The patch of target surface that the nanobody covers is mostly greasy and rich in aromatic rings. Strands supply Leu6, Tyr30, Met33, Tyr36, Val49, Tyr62, Val89 and Leu93, and loops add Pro34, Tyr91, Pro111 and Pro112. Charge is scattered around these residues: Arg40, Arg87 and Arg109 are positive, Glu45, Glu56 and Asp88 negative. A good partner must therefore offer greasy side chains in the right places and polar ones where the charges and exposed backbone lie. The target is a glyoxalase, or possibly one domain of it.

Every verdict on binding here comes from judging the interface in a predicted structure; nothing was measured in a laboratory.

Target sequence: MTDVSLITYTVTDLAAAKRFFGELIGAEPYADMPGYVGYRSGEIEIGLVPNAAKSEPDALPYWTVRDIAASVHALVDAGGTIVQEIRDVGYGLLVASVQDPNGAIVGLRQPPG
Starting nanobody sequence: QVQLQESGGGLVQPGGSLRLSCAASGLTFSIILESWYRQAPGKERELVATTLNLPSLIQYADSVKGRFTISRDNAKNTVSLQMNSLKPEDTAVYYCNLGLFPGGTETEYWGQGTQVTVSS

The predicted pose of the binder on its target:
């Protein structure tokens, strides 16, 4: 079974984002660091990530999968375009992202072991 | 249980280089914020460099930009701080810090520190 487990928001003003998402979520962050602010909302984590390059802010949902290679292949077969190839981002955590035919981007993550 | 092990500190002459490494074990998390901090005698601990693995983001303190590089070696599950063009003011105890999401009740772990001394 695949589930959305994390949504990341790339933000340009972290302090403003903390005020906004803190109000929306109604909880204190479980992590409050200069490079990342994390909230738990039910079974889903909400991550605020500052982006100094001022790229367009993105909301990126990550789906936890058991076999990221199979998932990526299935999404490409369904018309997706790979945005980020499968990569190990440390400690055996594999991630990828795929854009659907309408332009929406989803993240995939495969936890270690 | 998460455990951190730092290595690579030592004594070096000004202008020299050192590479610090931090190995973590016991991780099962999908977001990891890895940071290096330093503390010189009589000063407050300061952030030196940080990297986030999802999405990938790297930040440096102004005092080290262009001289220090944070990187990850996924084959060894280590994060490293390459320190070039070292100055006497870089002398400090350097600490590895790991922010974990969605861990248990603790969201932050610290190493014991490794001494870096820059003197002629």
């Amino acid at each position: 079974m695949t589930d959305v487990s994390l949504i990341t928001y790339t933000v340009t003003d972290l302090a403003a984002a903390k005020r906004f998402f803190g109000e929306l979520i109604g909880a204190e962050p479980y992590a409050d660091m200069p490079g990342y602010v994390g909230y738990r909302s039910g079974e889903i984590e909400i991550g605020l990530v500052p982006n100094a390059a001022k790229s367009e802010p993105d909301a990126l949902p990550y789906w936890t999968v058991r076999d990221i290679a199979a998932s990526v292949h299935a999404l490409v077969d369904a018309g997706g375009t790979i945005v980020q190839e499968i990569r190990d981002v440390g400690y055996g955590l594999l991630v990828a992202s795929v854009q659907d035919p309408n332009g929406a981007i989803v993240g995939l993550r495969q936890p270690p072991g | 249980q998460v455990q951190l092990q730092e290595s690579g500190g030592g004594l070096v002459q000004p202008g020299g280089s050192l590479r610090l490494s931090c190995a973590a074990s016991g991780l099962t998390f999908s977001i990891i914020l890895e940071s290096w901090y330093r503390q010189a005698p009589g000063k407050e601990r300061e952030l030196v460099a940080t990297t986030l693995n999802l999405p990938s983001l790297i930040q440096y303190a102004d005092s080290v930009k262009g001289r220090f590089t944070i990187s990850r070696d996924n084959a060894k599950n280590t994060v490293s701080l390459q320190m070039n063009s070292l100055k006497p003011e870089d002398t400090a105890v350097y600490y590895c810090n790991l922010g974990l999401f969605p861990g248990g009740t603790e969201t932050e772990y610290w190493g014991q520190g490794t001494q870096v001394t820059v003197s002629s």

Residues are numbered straight along each chain, not by an antibody scheme. The nanobody's three binding loops, CDR1, CDR2 and CDR3, lie near residues 26–35, 50–59 and 97–109. The starting nanobody has no reliable modelled placement on the target. Each round mutates the current lead, and a variant replaces the lead only if its prediction is better.

The first round makes L27I + F101I, one mutation in CDR1 and one in CDR3. Both swap a greasy residue for isoleucine, and Phe101 also loses its aromatic ring. With no dependable pose, the old contacts cannot be stated. Predicted affinity is essentially unchanged, and the starting design remains the current lead. The new isoleucines have no dependable placement either, so the contacts cannot explain the result.

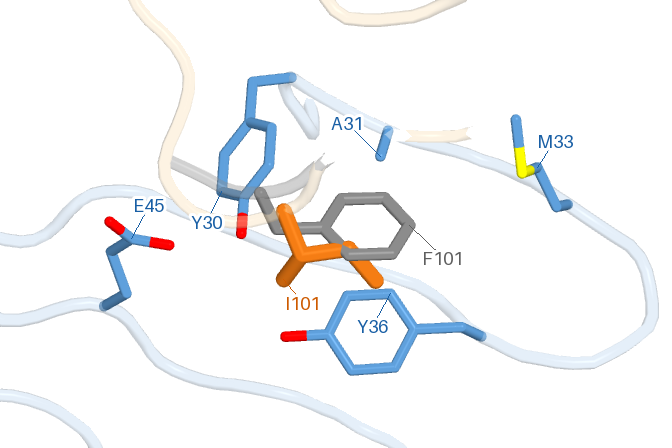
F101I, with the old side chain in gray, the new one in orange and the target's Tyr30, Ala31, Met33, Tyr36 and Glu45 in blue. Only one of the repeated predictions is pictured each time, with dashes for its possible hydrogen bonds; the text counts only contacts that most of the models share.

Next comes S30G + L54I. Ser30 is in CDR1 and Leu54 in CDR2, and again neither has a known partner. Glycine removes a small polar side chain, while isoleucine keeps leucine's size but branches closer to the backbone. The variant is far more likely to bind, by the model, and becomes the current lead. A steady pose appears, with Ile54 against the target's Tyr62, Val89, Leu93 and Val95, and Gly30 grazing Leu93. A greasy side chain plausibly suits that greasy pocket, though the two mutations cannot be credited separately.

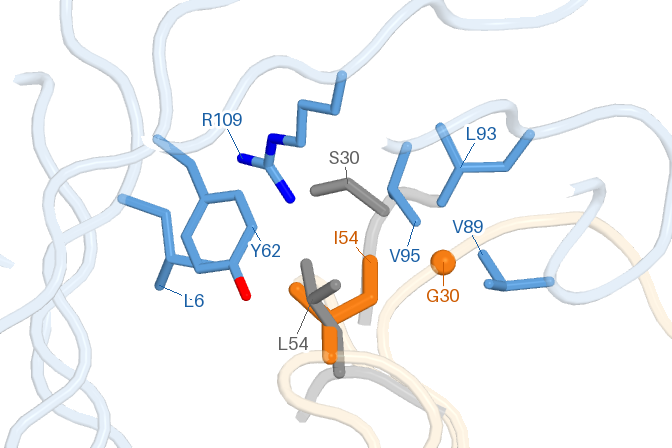
L54I and S30G near the target's Leu6, Tyr62, Val89, Leu93, Val95 and Arg109.

P55K + N97S follows. In the lead, the binder's Pro55 rests against the target's Thr8 and Val49, and Asn97 in CDR3 only brushes Met33. Lysine brings length and positive charge; serine is shorter than asparagine. This variant is less likely to bind, by the model, and the lead stands. Lys55 does gain hydrogen bonds to Thr8 and Tyr62 and a salt bridge with Glu56, but Ser97 loses Met33, Ile54 lets go of Val89 and Leu93, and Leu57 of Val49. The new polar contacts may not repay the greasy ones lost nearby.

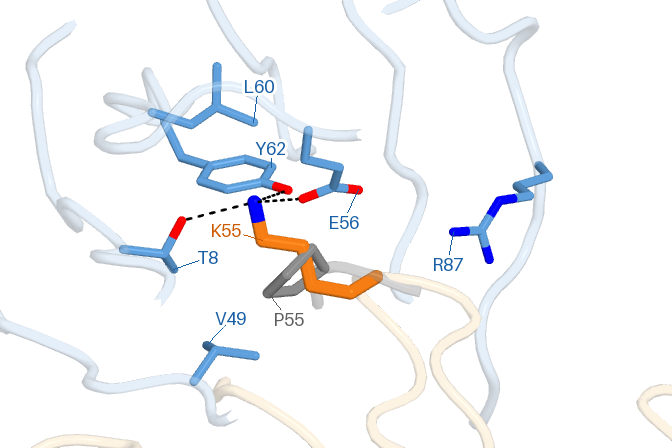
P55K near the target's Thr8, Val49, Glu56, Leu60, Tyr62 and Arg87.

The following round tests I31T + L57T, two greasy residues turned into threonine. Ile31, in CDR1, lies against the target's Leu6 and Tyr36; Leu57, in CDR2, lies against Val49 and Asn51. Predicted affinity decreases, and the lead is kept. Thr31 holds Tyr36 but not Leu6, and Thr57 holds Val49 but not Asn51, while Gly103 gains a backbone hydrogen bond to Arg40. Threonine's smaller, more polar side chain probably covers less greasy surface, but this pairing does not show which position matters more.

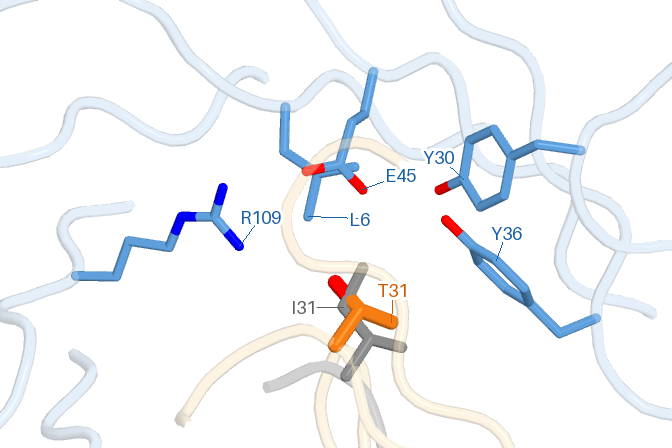
I31T near the target's Leu6, Tyr30, Tyr36, Glu45 and Arg109.

L33F + Q59I puts a bulkier aromatic in CDR1 and a greasy residue in CDR2. The binder's Leu33 sits against the target's Met33 and Gly35, and Gln59 skims Pro50, Asn51 and Ala52. By the model, the variant is much less likely to bind, so it is dropped. Neither new residue has a trustworthy placement. Phenylalanine may be too large for the space leucine fills, though the loss of polar Gln59 could contribute.

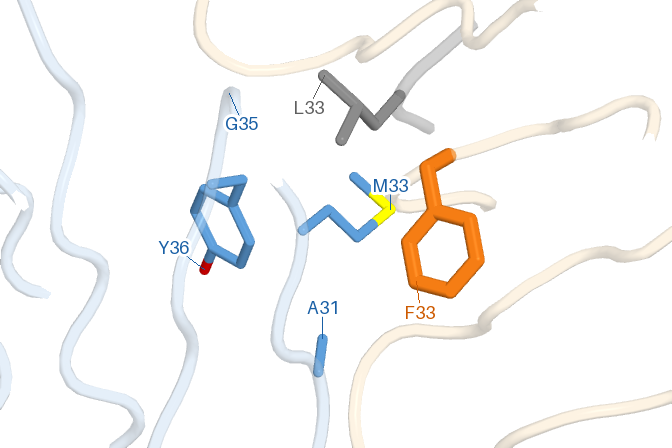
L33F near the target's Ala31, Met33, Gly35 and Tyr36.

L57T returns, now paired with S56D. Ser56 has no steady partner on the target, and Leu57 again touches Val49 and Asn51. Aspartate adds a negative charge within CDR2. Predicted affinity increases, and this variant becomes the current lead. Asp56 grazes Arg87, Thr57 keeps Val49, and Gln59 now rests against Pro50, although Ile54 gives up Leu93. Opposite charges at Asp56 and Arg87 may help. The result also shows that threonine at 57 is compatible with a better prediction, at least beside Asp56.

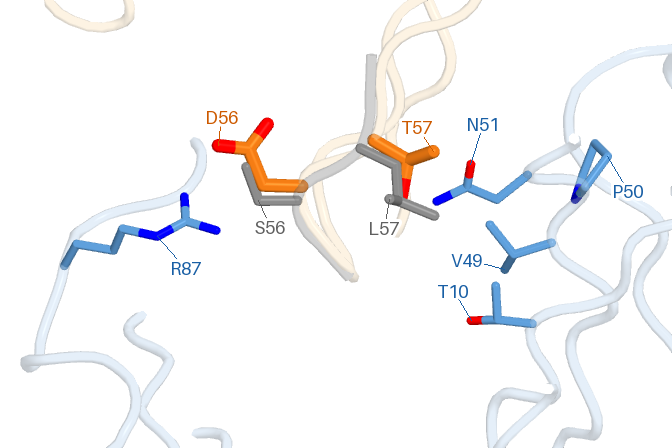
L57T and S56D near the target's Thr10, Val49, Pro50, Asn51 and Arg87.

L52E + E108Y trades a greasy residue for a charged one in CDR2 and a charged one for an aromatic in CDR3. Leu52 fits against the target's Tyr36 and Val49, and Glu108 against Met33. The prediction falls sharply: the variant is far less likely to bind, and the lead is unchanged. The model no longer places either residue reliably. A charge facing Tyr36 and Val49 is a likely problem, but the change at 108 is not ruled out.

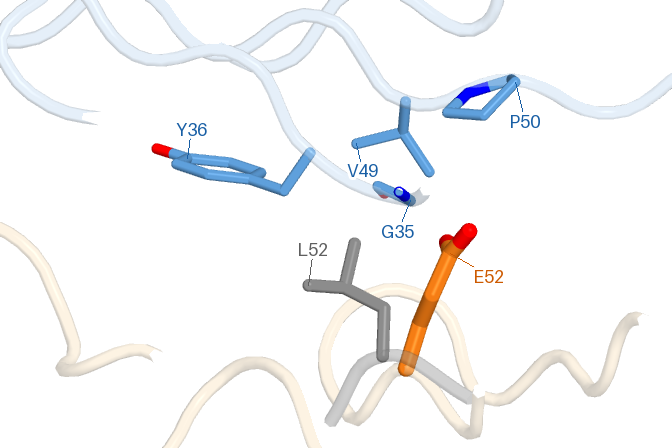
L52E near the target's Gly35, Tyr36, Val49 and Pro50.

In G103S + E108R, both mutations are in CDR3. Gly103 makes a backbone hydrogen bond to the target's Arg40, and Glu108 lies against Met33. Serine adds a small polar side chain, and arginine reverses the charge at 108. Predicted affinity drops steeply, and the lead stays. Yet Ser103 hydrogen-bonds to Glu45, Arg108 still lies against Met33, and the binder's Leu33 picks up Tyr36. The bond to Arg40 is gone, but the contacts as a whole do not explain so large a fall.

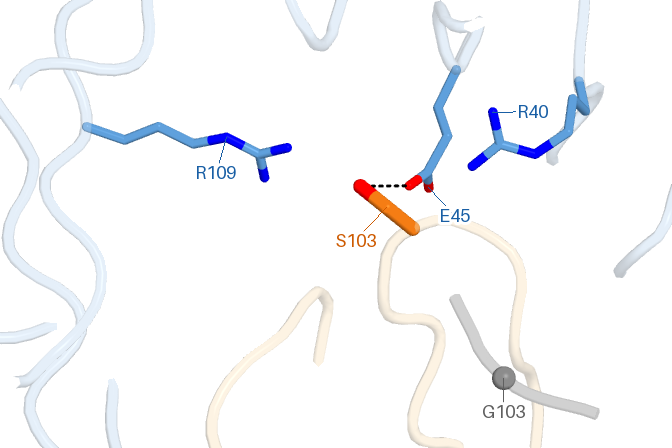
G103S near the target's Arg40, Glu45 and Arg109, with the old binder laid onto the new pose.

I54V + G103M shortens one greasy side chain and gives the glycine a long one. Ile54 now touches the target's Tyr62, Val89 and Val95, and Gly103 still has its backbone bond to Arg40. The variant is much less likely to bind, by the model, and is set aside. Val54 keeps only Tyr62, and Met103 merely skims Arg40 and Glu45. Asp56 forms a salt bridge with Arg87, which evidently does not rescue the prediction. Valine is smaller than isoleucine and may fill the pocket less well, but the effects of the two mutations remain entangled.

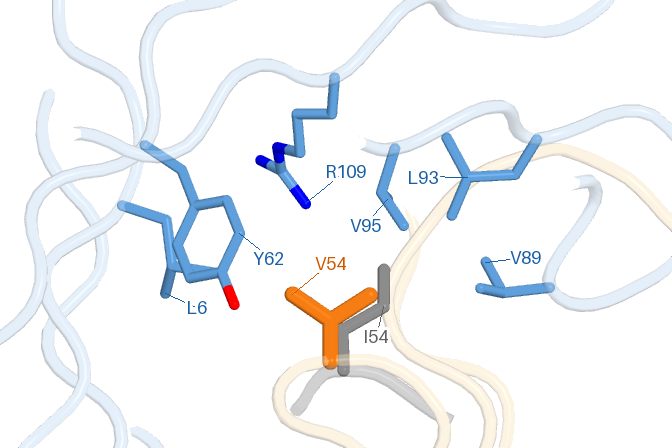
I54V near the target's Leu6, Tyr62, Val89, Leu93, Val95 and Arg109.

L33R + F101G exchanges one greasy residue for a charged one and removes a large aromatic side chain. The binder's Leu33 contacts the target's Met33 and Gly35; Phe101 contacts Tyr30, Ala31 and Tyr36. Predicted affinity decreases greatly, and the lead holds. Neither replacement has a dependable position. Arginine's charge suits a greasy contact poorly, and glycine has no side chain to replace the phenyl ring, so either loss could plausibly be responsible.

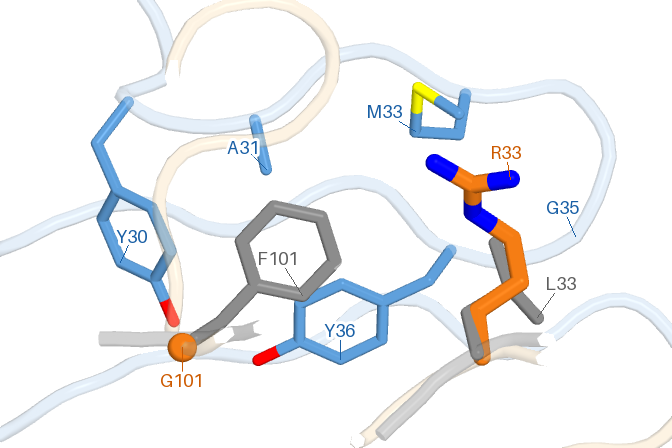
F101G and L33R near the target's Tyr30, Ala31, Met33, Gly35 and Tyr36, with the variant laid onto the earlier design's pose.

L27W + D56T comes next. In CDR1, Leu27 rests against the target's Tyr91; in CDR2, Asp56 grazes Arg87. Tryptophan is far larger than leucine, and threonine removes the aspartate's charge. The model makes this variant far less likely to bind, and the lead is retained. Trp27 has no lasting contact and Phe29 loses Leu93, even though Thr56 hydrogen-bonds to Arg87, Thr57 reaches Ala52 and Gln59 gains Asn51. Tryptophan's bulk may not fit beside Tyr91, but the lost charge at 56 could also matter.

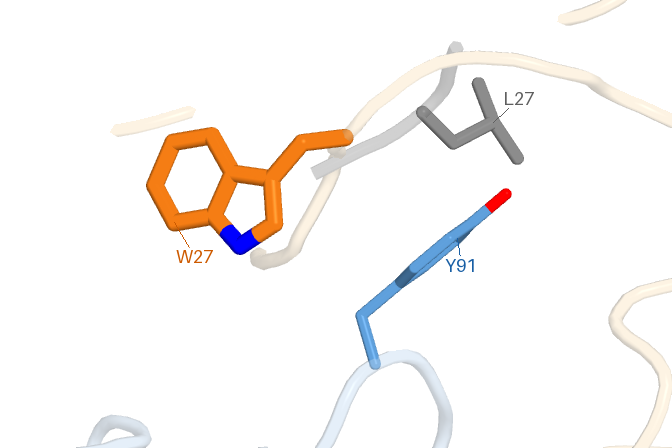
L27W near the target's Tyr91.

L52Y + I54V changes two greasy CDR2 positions. Leu52 lies against the target's Tyr36 and Val49, and Ile54 against Tyr62, Val89 and Val95. Tyrosine is larger and carries a hydroxyl; valine is slightly smaller than isoleucine. Predicted affinity falls heavily, leaving the lead in place. No reliable contacts remain for either residue. Tyrosine may be too bulky where leucine fits, while valine again accompanies a large loss, as it did beside G103M.

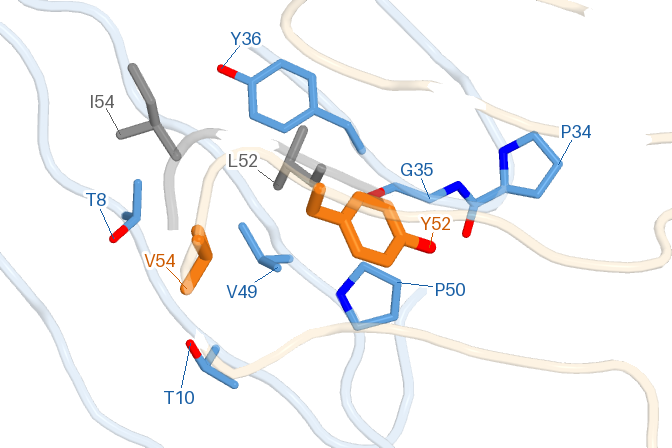
I54V and L52Y near the target's Thr8, Thr10, Pro34, Gly35, Tyr36, Val49 and Pro50, with the variant laid onto the earlier design's pose.

F29Y + I31V makes two conservative changes in CDR1. Phe29 touches the target's Tyr91, Leu93, Pro111 and Pro112; Ile31 touches Leu6 and Tyr36. One mutation adds a hydroxyl, the other trims a carbon. The variant is less likely to bind, by the model, so it is not carried forward. Tyr29 keeps Leu93 and both prolines but loses Tyr91, and Val31 keeps Tyr36 but loses Leu6. Slightly poorer greasy coverage is a reasonable explanation, with the blame unassigned.

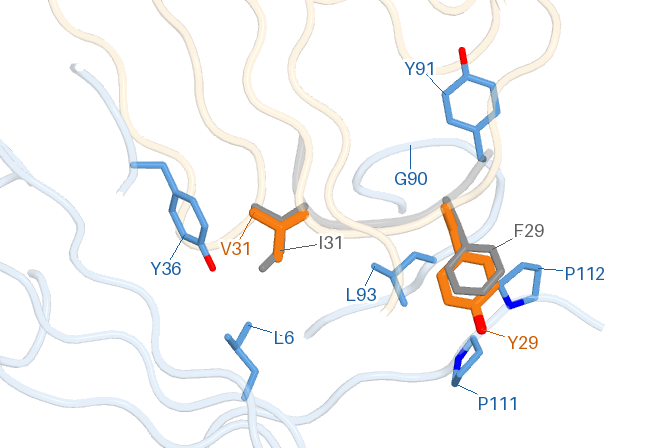
F29Y and I31V near the target's Leu6, Tyr36, Gly90, Tyr91, Leu93, Pro111 and Pro112.

F29L + N53T removes the aromatic ring from the same CDR1 position and shortens a polar residue in CDR2. Phe29 has the four partners just described, while the side chain of Asn53 hydrogen-bonds to the backbone of the target's Val89 and also lies against that residue. Predicted affinity declines markedly, and the lead survives. Neither new side chain is placed with any certainty. Leucine lacks the flat ring that faced Tyr91 and the prolines, and threonine lacks asparagine's amide; either could account for the loss.

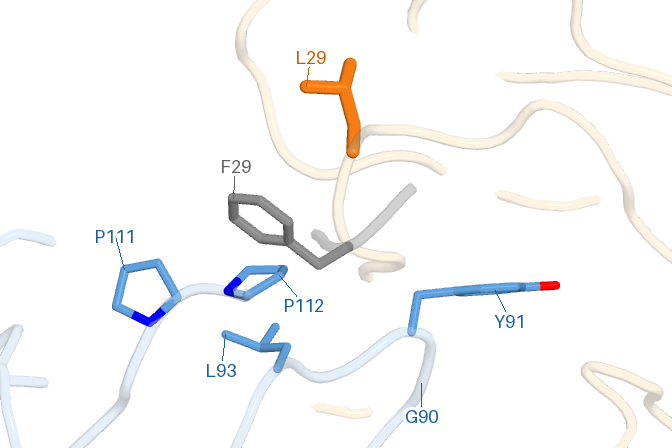
F29L near the target's Gly90, Tyr91, Leu93, Pro111 and Pro112.

P55Y + N97M enlarges two side chains. Pro55 contacts the target's Thr8 and Val49, and Asn97 just reaches Met33. The variant is far less likely to bind, by the model, and the lead does not change. On paper it gains much: Tyr55 hydrogen-bonds to Thr8 and touches Thr10, Val49 and Glu56, Met97 lies against Met33, and Asp56 forms a salt bridge with Arg87. But Ile54 loses Val89, Thr57 loses Val49 and Gln59 loses Pro50. Tyrosine's bulk may disturb its CDR2 neighbors, although the contacts alone do not settle it.

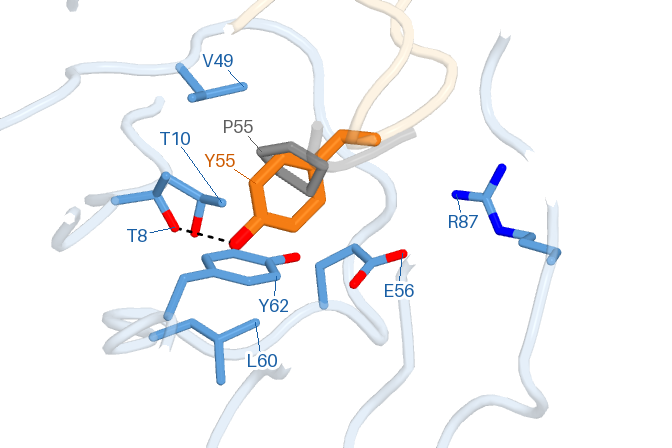
P55Y near the target's Thr8, Thr10, Val49, Glu56, Leu60, Tyr62 and Arg87.

P55L + P102L replaces a proline with leucine in CDR2 and another in CDR3. Pro55 has the same two partners as before, and Pro102 sits against the target's Glu45. Leucine is greasy, flexible and uncharged. Predicted affinity increases, and the variant becomes the current lead. Leu55 keeps Thr8 and Val49 and adds Glu56, while Leu102 has no steady contact. Asp56 gains a backbone-to-backbone hydrogen bond with Ala53, and Ile54 trades its contacts with Val89 and Val95 for a backbone hydrogen bond to Tyr62. Leucine's extra reach may favor position 55, but P102L cannot be separated from it.

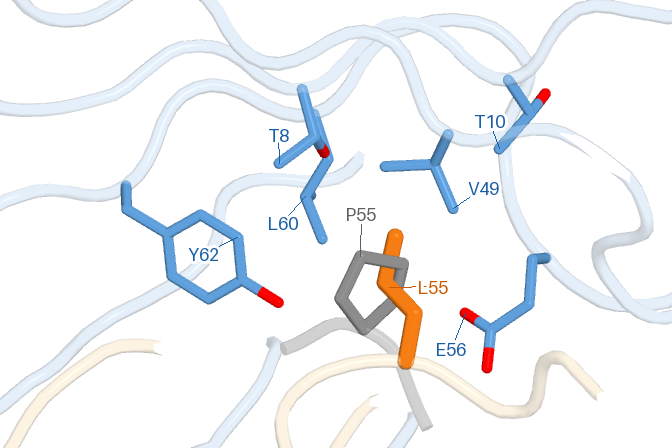
P55L near the target's Thr8, Thr10, Val49, Glu56, Leu60 and Tyr62.

That last variant is the best of the series. It carries S30G, L54I, P55L, S56D, L57T and P102L, is predicted far more likely to bind than the starting nanobody, and has a well-defined modelled interface.

Sequence of the best design: QVQLQESGGGLVQPGGSLRLSCAASGLTFGIILESWYRQAPGKERELVATTLNILDTIQYADSVKGRFTISRDNAKNTVSLQMNSLKPEDTAVYYCNLGLFLGGTETEYWGQGTQVTVSS

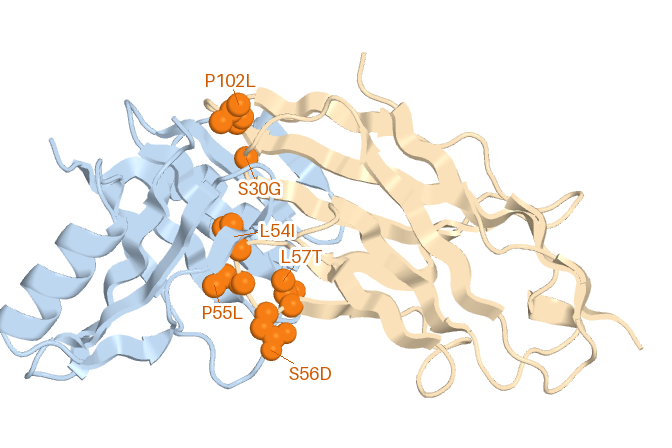
The whole complex, with the target in pale blue, the binder in pale orange and the side chains that differ from the start as orange spheres.

The predictions favor a binder that meets this target with a greasy core and a few well-placed polar contacts. In CDR1, Leu27 and Phe29 cover the area around Tyr91, with Phe29 also reaching Leu93, Pro111 and Pro112. Ile31 covers Leu6 and Tyr36, and Leu33 meets the target's Met33 and Gly35. In CDR2, Leu52 lies against Tyr36 and Val49; in CDR3, Phe101 spans Tyr30, Ala31, Met33 and Tyr36. These positions call for greasy side chains of fitting size, and every replacement tried at them in a design with a steady pose lowered the prediction, though always alongside a second mutation.

Polar groups belong at the margins. Asn53 bonds to the backbone of Val89, Thr57 to the backbones of Pro50 and Asn51, and Gly103, through its own backbone, to Arg40. Asp56 arrived with an improvement, and its backbone now bonds to Ala53 and Glu56. Leucine is the favored choice at 55, where lysine and tyrosine gained hydrogen bonds yet came with worse predictions, each beside a change at 97.

What to avoid follows, with the same caution about paired mutations: charge at 33 or 52, oversized side chains at 27, 33 or 52, and valine in place of isoleucine at 54. Gly103 and Glu108 are also best left alone, since both replacements tried at each came with large predicted losses. Above all, a new hydrogen bond or salt bridge is no guarantee of a better prediction if neighboring contacts are lost.